User: The target is a DUF7718 domain-containing protein from Chloroflexota.

Target sequence: MSETQFIVYLDEAQRNRYRHWHIWRFGEITGFLIQYEAFINEQWYPVVRYDATHGQPHRDVLHPDGSQSKEMYSYYNNAEVVTIGKQDIFRNWQQYRASFEREMER

Starting nanobody, numbered sequentially along the chain: QVQLQESGGGLVQAGGSLRLSCAASGRTDLAYIMGWYRQAPGKERELVATIYYGGSTKYADSVRGRFTIARDNAKNTVYLQMNSLNPEDTAVYYCNANSLSDEGEGPEEYWGQGTQVTVSS

In silico complex, binder last:
């Protein structure tokens, strides 16, 4: 069994970061959380999360009002969703941030 | 994995310009930072410029205003445009990338072999 966790910043100003955690057991990923976080108005907000809470991998898009939009990845294994989620966050975090900030202005 | 190959180095007169290129292969869409370092004889390797996948940049004070880093994600290439060169810029320039691994082993750092830049007075 091994456990991996780390944070990397996505910009030089360190106002955007990628959080990563997973557990590896018996040749497979049995738990994971990867997350885009944005620093806005002097606090950190989770904006997009991929995890396997309650046994199935999924994506949550988190909104400033406390709601979330969920997409299930039921036909994918955990390792596949970790890969999908890393690519989504790395490529699209600026769009996720912009949408989150627009929603905060409402 | 990411593999890096530099080009564009050479001999140039003071006041001249050079453009360095670093062609990357492998999973470069996970390279969250790429950049250039340099090492002059007898000195430690120092940061020159970095660029994030999304375009934000950082420069060493000694090159600010003279050097420009740019990234072409479609060509998997990072460039360093070096203007107003002076003899103090003489060094081996190394391409660097920091990338997330496919297997979730955490961030990995990659280095090119280096390209020599020599600025004559």
């Amino acid at each position: 069994m091994s456990e991996t966790q780390f944070i990397v910043y996505l910009d030089e100003a360190q106002r955007n970061r990628y959080r990563h955690w997973h557990i590896w057991r018996f040749g497979e990923i049995t738990g994971f959380l990867i997350q885009y976080e944005a620093f806005i108005n002097e606090q950190w907000y989770p904006v997009v999360r991929y995890d396997a809470t309650h046994g199935q991998p999924h994506r949550d898009v988190l909104h400033p009002d406390g709601s979330q939009s969920k997409e299930m990845y039921s036909y994918y294994n955990n390792a596949e969703v970790v890969t999908i989620g890393k690519q989504d966050i790395f490529r699209n975090w600026q769009q996720y941030r912009a949408s989150f900030e627009r929603e905060m202005e409402r | 994995q990411v593999q890096l190959q530099e080009s564009g180095g050479g001999l140039v007169q003071a006041g001249g310009s050079l453009r360095l290129s670093c062609a990357a292969s492998g999973r470069t869409d996970l390279a969250y930072i790429m950049g250039w370092y340099r090492q002059a004889p007898g000195k430690e390797r120092e940061l020159v410029a970095t660029i994030y996948y999304g375009g934000s940049t950082k420069y060493a004070d000694s090159v600010r205003g003279r050097f420009t880093i740019a990234r072409d994600n479609a060509k998997n290439t990072v460039y360093l445009q070096m203007n107003s060169l002076n003899p103090e810029d003489t060094a081996v320039y190394y391409c660097n990338a920091n990338s997330l691994s496919d297997e979730g082993e955490g961030p990995e750092e990659y280095w090119g072999q280096g390209t020599q830049v020599t600025v004559s007075s």

Expert: Every structure and binding outcome here is a computational prediction, and none has been measured.

User: What does P107E in the binder's CDR3 do?

Expert: Computed binding goes down. In the parent, meaning the best design so far, P107 rests against F6 and V8 on a target strand. With glutamate there, the complex has no reliable predicted arrangement. The edit trades a rigid, nonpolar ring for a flexible, charged side chain, probably a poor match for that hydrophobic patch. The starting design remains the parent.

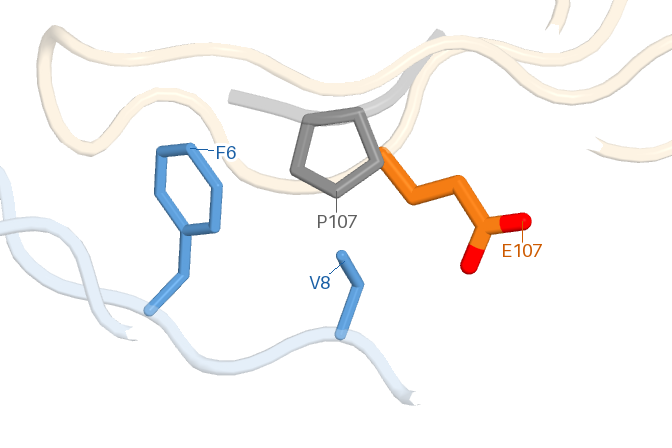
P107E, placed on the parent's pose, beside target F6 and V8, with the old side chain gray, the new one orange and target residues blue. Only one of the repeated predictions is pictured each time, with dashes for its possible hydrogen bonds; the text follows the consensus of the predictions, so the two can differ.

User: What about K58R in CDR2?

Expert: This edit sends computed binding up. K58 only packs against E12 in a target loop, whereas R58 keeps that packing and adds a salt bridge. Arginine's longer reach and broad guanidinium group plausibly make it easier to pair with the carboxylate. Elsewhere, binder L30 gains contact with target K86. R58 is carried forward in the new parent.

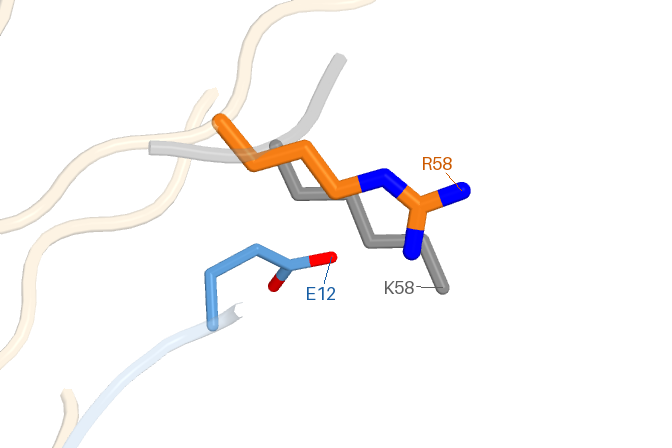
K58R with target E12.

User: And P107E on this parent?

Expert: Computed binding goes down sharply. Here P107 packs against target F6, and the glutamate variant again cannot be placed with confidence. Seeing a loss on two backgrounds strengthens the inference that proline's nonpolar surface, its restraint on the loop, or both are useful. P107 stays.

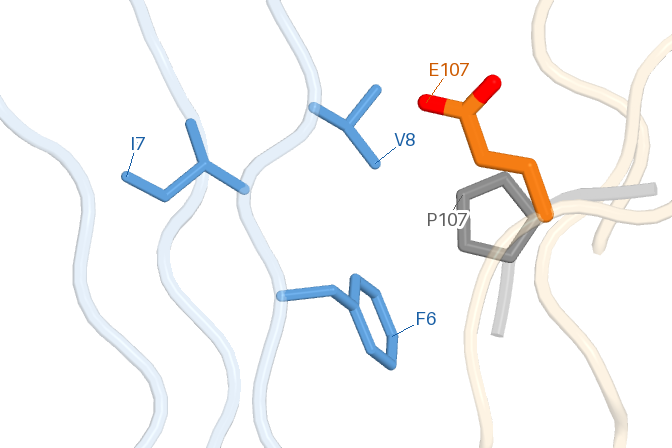
P107E near target F6, I7 and V8.

User: How does Y53D in CDR2 fare?

Expert: It takes computed binding a long way down. The parent's Y53 lies against target F90 and R91, while the aspartate version yields no dependable model of the complex. An acid might seem a natural partner for R91, but it also removes the nonpolar surface that covers F90, and that may matter more. The parent is unchanged.

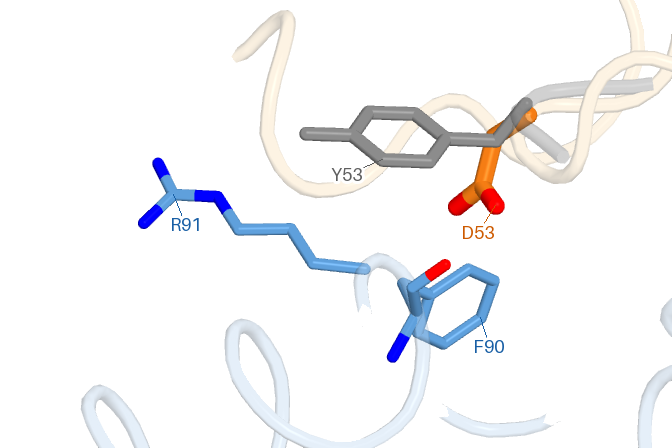
Y53D, placed on the parent's pose, with target F90 and R91.

User: What happens with Y53W?

Expert: Computed binding holds roughly level. Where tyrosine packs against target F90 and R91, tryptophan only grazes them. The larger ring seems to be tolerated without fitting any more closely, so extra bulk brings no predicted benefit. The parent keeps Y53.

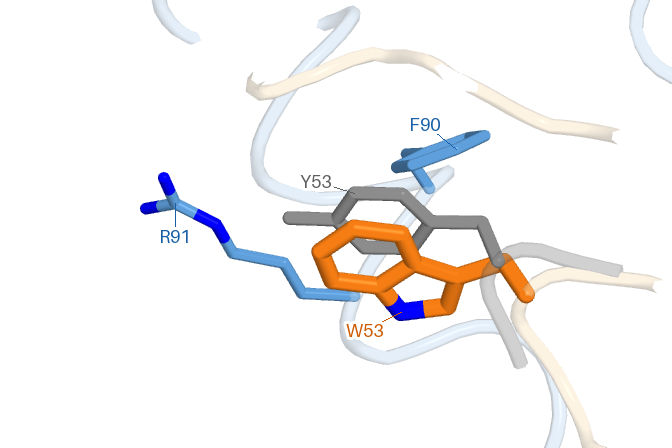
Y53W with target F90 and R91.

User: What does G106E do in CDR3?

Expert: Down goes computed binding, by a wide margin. G106 only brushes target T4 and F6, yet replacing it leaves the binder's position uncertain. Such light contacts do not explain the loss. Glycine can adopt backbone angles and fit spaces that other residues cannot, and the loop may depend on that. The edit is dropped.

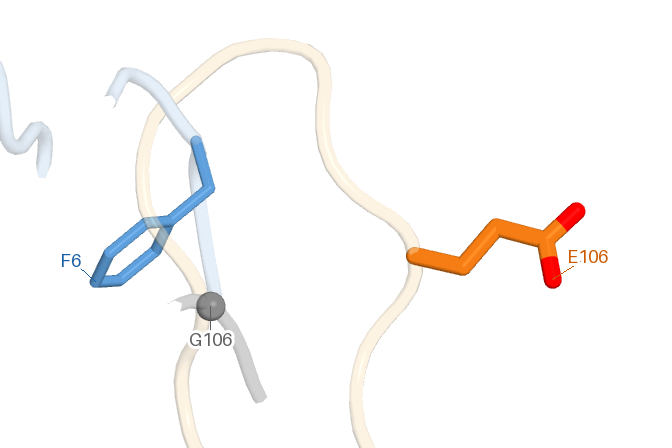
G106E, placed on the parent's pose, near target F6.

User: And E105I, next door?

Expert: Computed binding goes down. E105 sits at the fringe of the interface, just touching target T4, and the isoleucine variant has no trustworthy docked structure. The contacts say little about why. A branched, hydrophobic residue may be ill suited to what is probably an exposed stretch of loop. E105 is retained.

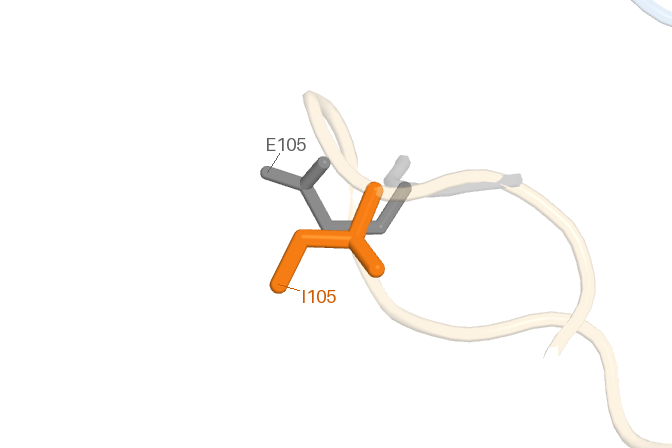
E105I, with no target residue close enough to be drawn.

User: What comes of Y52F in CDR2?

Expert: The result is a steep move down in computed binding. Y52 lies along the target loop formed by L10, D11 and E12, and with phenylalanine the prediction no longer settles on a binding mode. Only a hydroxyl is removed. No hydrogen bond from it to the target is identified, so its role is unclear, though a polar tip may suit this acidic loop or help support CDR2. Tyrosine stays.

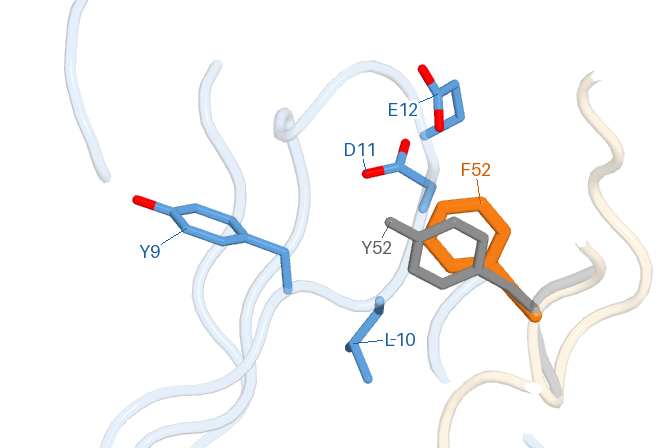
Y52F, placed on the parent's pose, with target Y9, L10, D11 and E12.

User: How about S56K, also in CDR2?

Expert: Computed binding goes far down. S56 makes a hydrogen bond to the backbone of target E12, while the lysine variant gives no convincing complex. Although a positive charge looks attractive beside an acidic loop, a long lysine probably cannot reproduce serine's short-range bond to the main chain. The parent keeps S56.

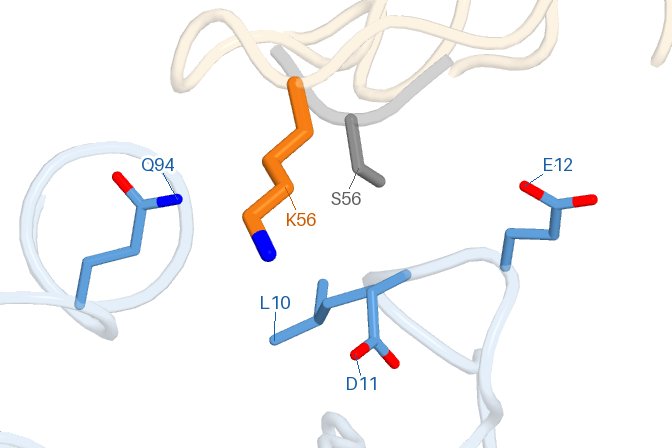
S56K with target L10, D11, E12 and Q94.

User: What does G106A give?

Expert: Here computed binding goes down heavily. Glycine's faint contact with target T4 and F6 gives way to a complex that cannot be modelled reliably. Alanine adds only a methyl group, so charge alone is unlikely to explain the earlier glutamate result. Both edits fit the idea that this position needs glycine's backbone freedom or lack of a side chain. G106 remains.

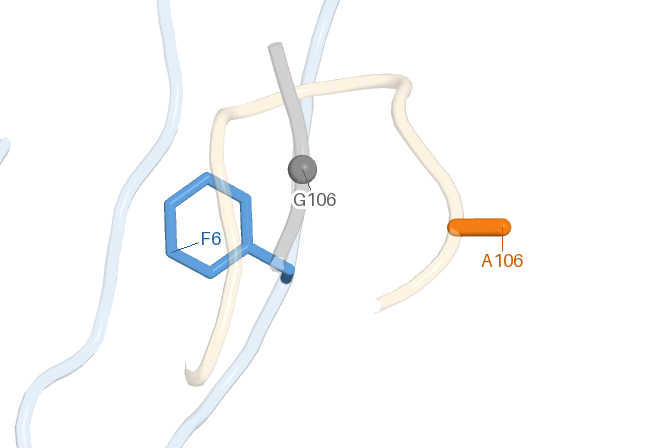
G106A, placed on the parent's pose, near target F6.

User: What is the effect of Y53I?

Expert: Computed binding goes up. Tyrosine packs against target F90 and R91, whereas isoleucine keeps F90 and exchanges R91 for L10. The compact, branched side chain appears to nestle between two hydrophobic residues, one on the target's helix and one on its loop. Taken with aspartate and tryptophan, this suggests that well-fitted nonpolar surface counts for more than size. I53 joins R58 in the parent.

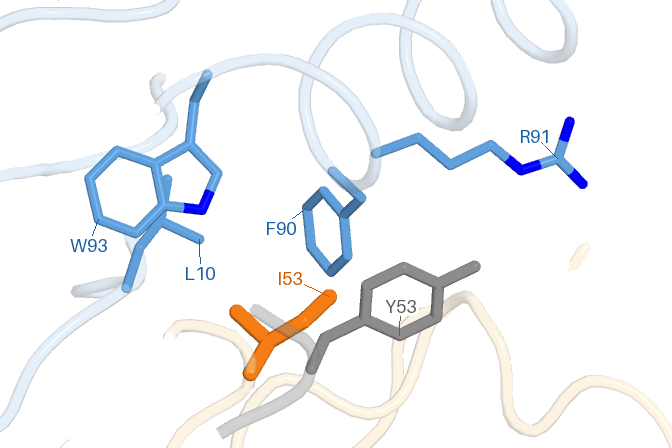
Y53I with target L10, F90, R91 and W93.

User: And G104S in CDR3?

Expert: That brings computed binding down a great deal. G104 makes only glancing contact with target T4 and H22, and the serine variant has no well-defined placement. As at binder position 106, the contacts do not account for the loss, and the loop's shape may rely on glycine. The edit is not kept.

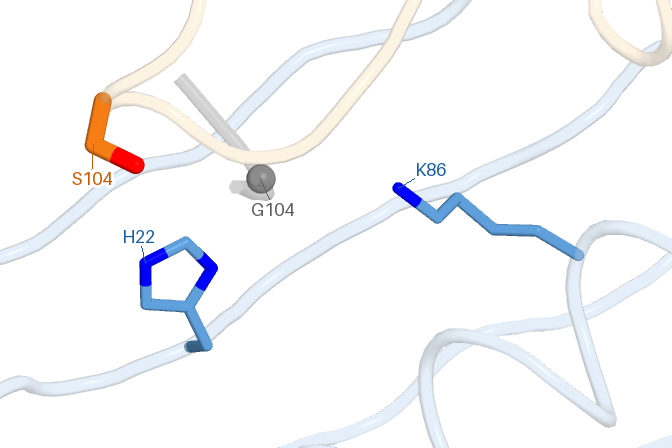
G104S, placed on the parent's pose, near target H22 and K86.

User: What about G54S in CDR2?

Expert: Up goes computed binding. G54 uses its backbone to hydrogen-bond with target Q94. S54 instead makes two hydrogen bonds to the backbone of target L10, one from its own backbone and one from its side chain, and it packs against D11 and W93. A small hydroxyl seems well suited to fastening CDR2 to the exposed main chain of this loop. S54 becomes part of the parent.

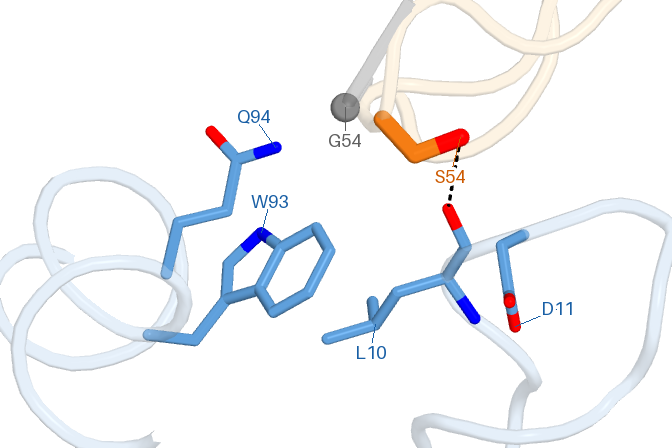
G54S with target L10, D11, W93 and Q94.

User: How does I53F turn out?

Expert: Computed binding goes down steeply. I53 packs against target L10 and F90, but the phenylalanine version cannot be docked with any certainty. Hydrophobicity alone is evidently not enough. Tyrosine and tryptophan were tolerated before S54 arrived, so one possibility is that the adjusted loop has less room for a ring, though these variants do not establish that. I53 stays.

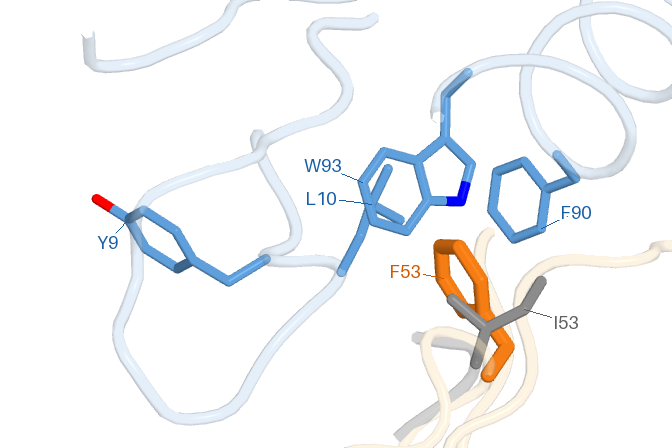
I53F, placed on the parent's pose, with target Y9, L10, F90 and W93.

User: What does L30N do in CDR1?

Expert: It moves computed binding down. L30 packs against K86 and F90 on the target helix. Asparagine loses both contacts and forms a hydrogen bond with target Q87 instead. That bond apparently does not repay the loss of leucine's cover over the aromatic ring and the lysine's nonpolar stem. The parent retains L30.

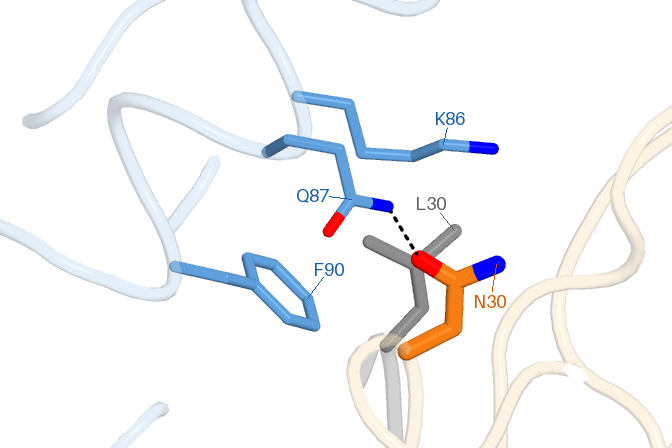
L30N with target K86, Q87 and F90.

User: And L100H in CDR3?

Expert: Computed binding goes a long way down. L100 sits among target F6, Y18 and F90, an aromatic cluster spanning the strands and the helix. With histidine, no credible bound arrangement emerges. Its flat, polar ring would probably be buried without good hydrogen-bond partners where leucine fits comfortably. L100 is kept.

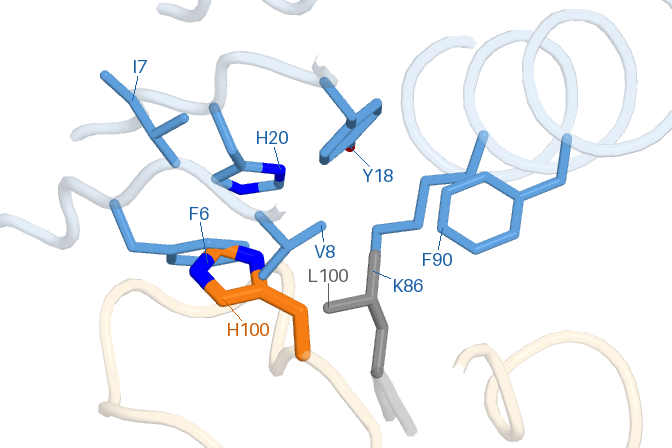
L100H, placed on the parent's pose, among target F6, V8, Y18, K86 and F90.

User: What happens with A31I in CDR1?

Expert: With this edit, computed binding goes up. Both alanine and isoleucine only skim target F90, so direct contact does not explain the gain. The changes lie elsewhere. Binder D29 swaps its salt bridge with target R91 for a hydrogen bond to Q87, binder L100 gains packing against target V8, and binder E105 loses a hydrogen bond to target T4. The larger side chain may subtly reseat the loops. I31 is carried forward.

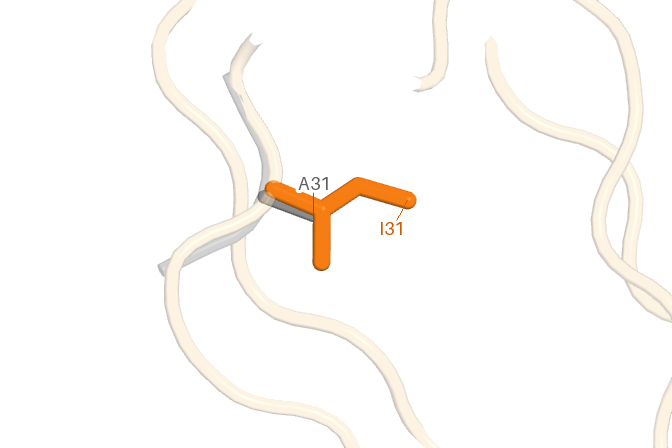
A31I, with no target residue close enough to be drawn.

User: What about its neighbor, with Y32S?

Expert: Computed binding goes down markedly. Y32 packs against target V8 and F90, while serine hardly reaches V8, Y9 and F90. Binder L100 and P107 also lose their packing against V8, and the return of the salt bridge between binder D29 and target R91 does not compensate. The ring probably both fills space and helps seat CDR3. Y32 stays.

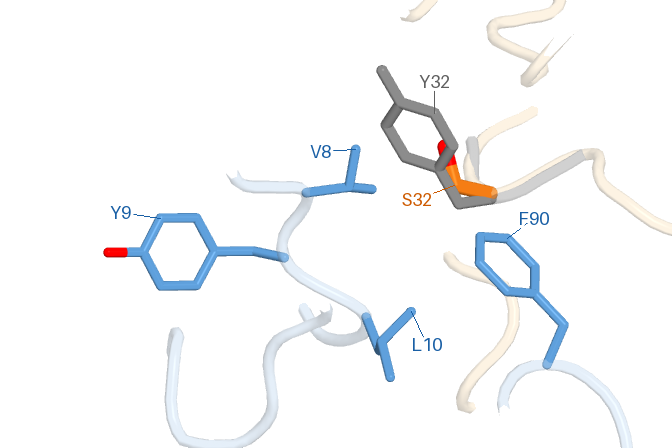
Y32S with target V8, Y9, L10 and F90.

User: Which design is best overall?

Expert: It is the one carrying A31I, Y53I, G54S and K58R. Its computed binding is far up on the starting design's, and its interface is predicted with confidence.

Final sequence: QVQLQESGGGLVQAGGSLRLSCAASGRTDLIYIMGWYRQAPGKERELVATIYISGSTRYADSVRGRFTIARDNAKNTVYLQMNSLNPEDTAVYYCNANSLSDEGEGPEEYWGQGTQVTVSS

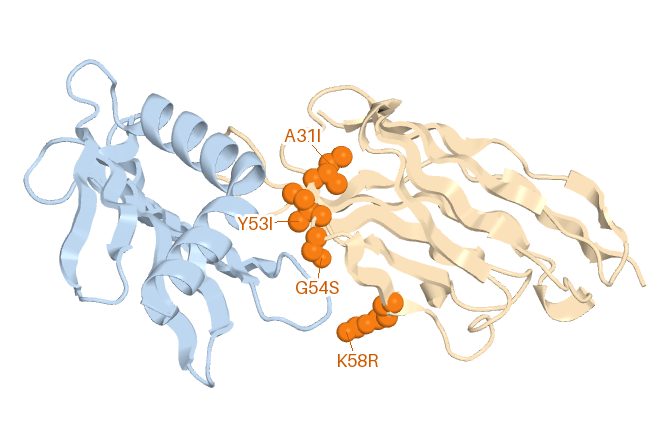
The whole final complex, with the target pale blue, the binder pale orange and the side chains that differ from the start as orange spheres.

User: What does this target want from a binder?

Expert: The predictions favor close nonpolar packing around target F90 and the neighboring strand residues F6, V8 and Y18. On the binder, that means leucine at 30 and 100, a tyrosine ring at 32, compact isoleucine at 53 and proline at 107. Isoleucine is also favored at 31, apparently indirectly.

At the target loop from L10 to E12, they favor precise pairing with CDR2. Binder Y52 lies along the loop, serines at 54 and 56 bond to its backbone, and R58 forms a salt bridge with E12. At the helix, binder D29 bonds to target Q87, and the backbone of binder S101 bonds to target K86, though neither binder position is tested by an edit.

The predictions argue against putting polar or charged side chains on the hydrophobic patch, shrinking Y32, removing the hydroxyl of Y52, or placing lysine at 56 or phenylalanine at 53 alongside S54. They also favor leaving the binder's G104, E105 and G106 alone, since even residues that scarcely meet the target may hold CDR3 in the shape it needs.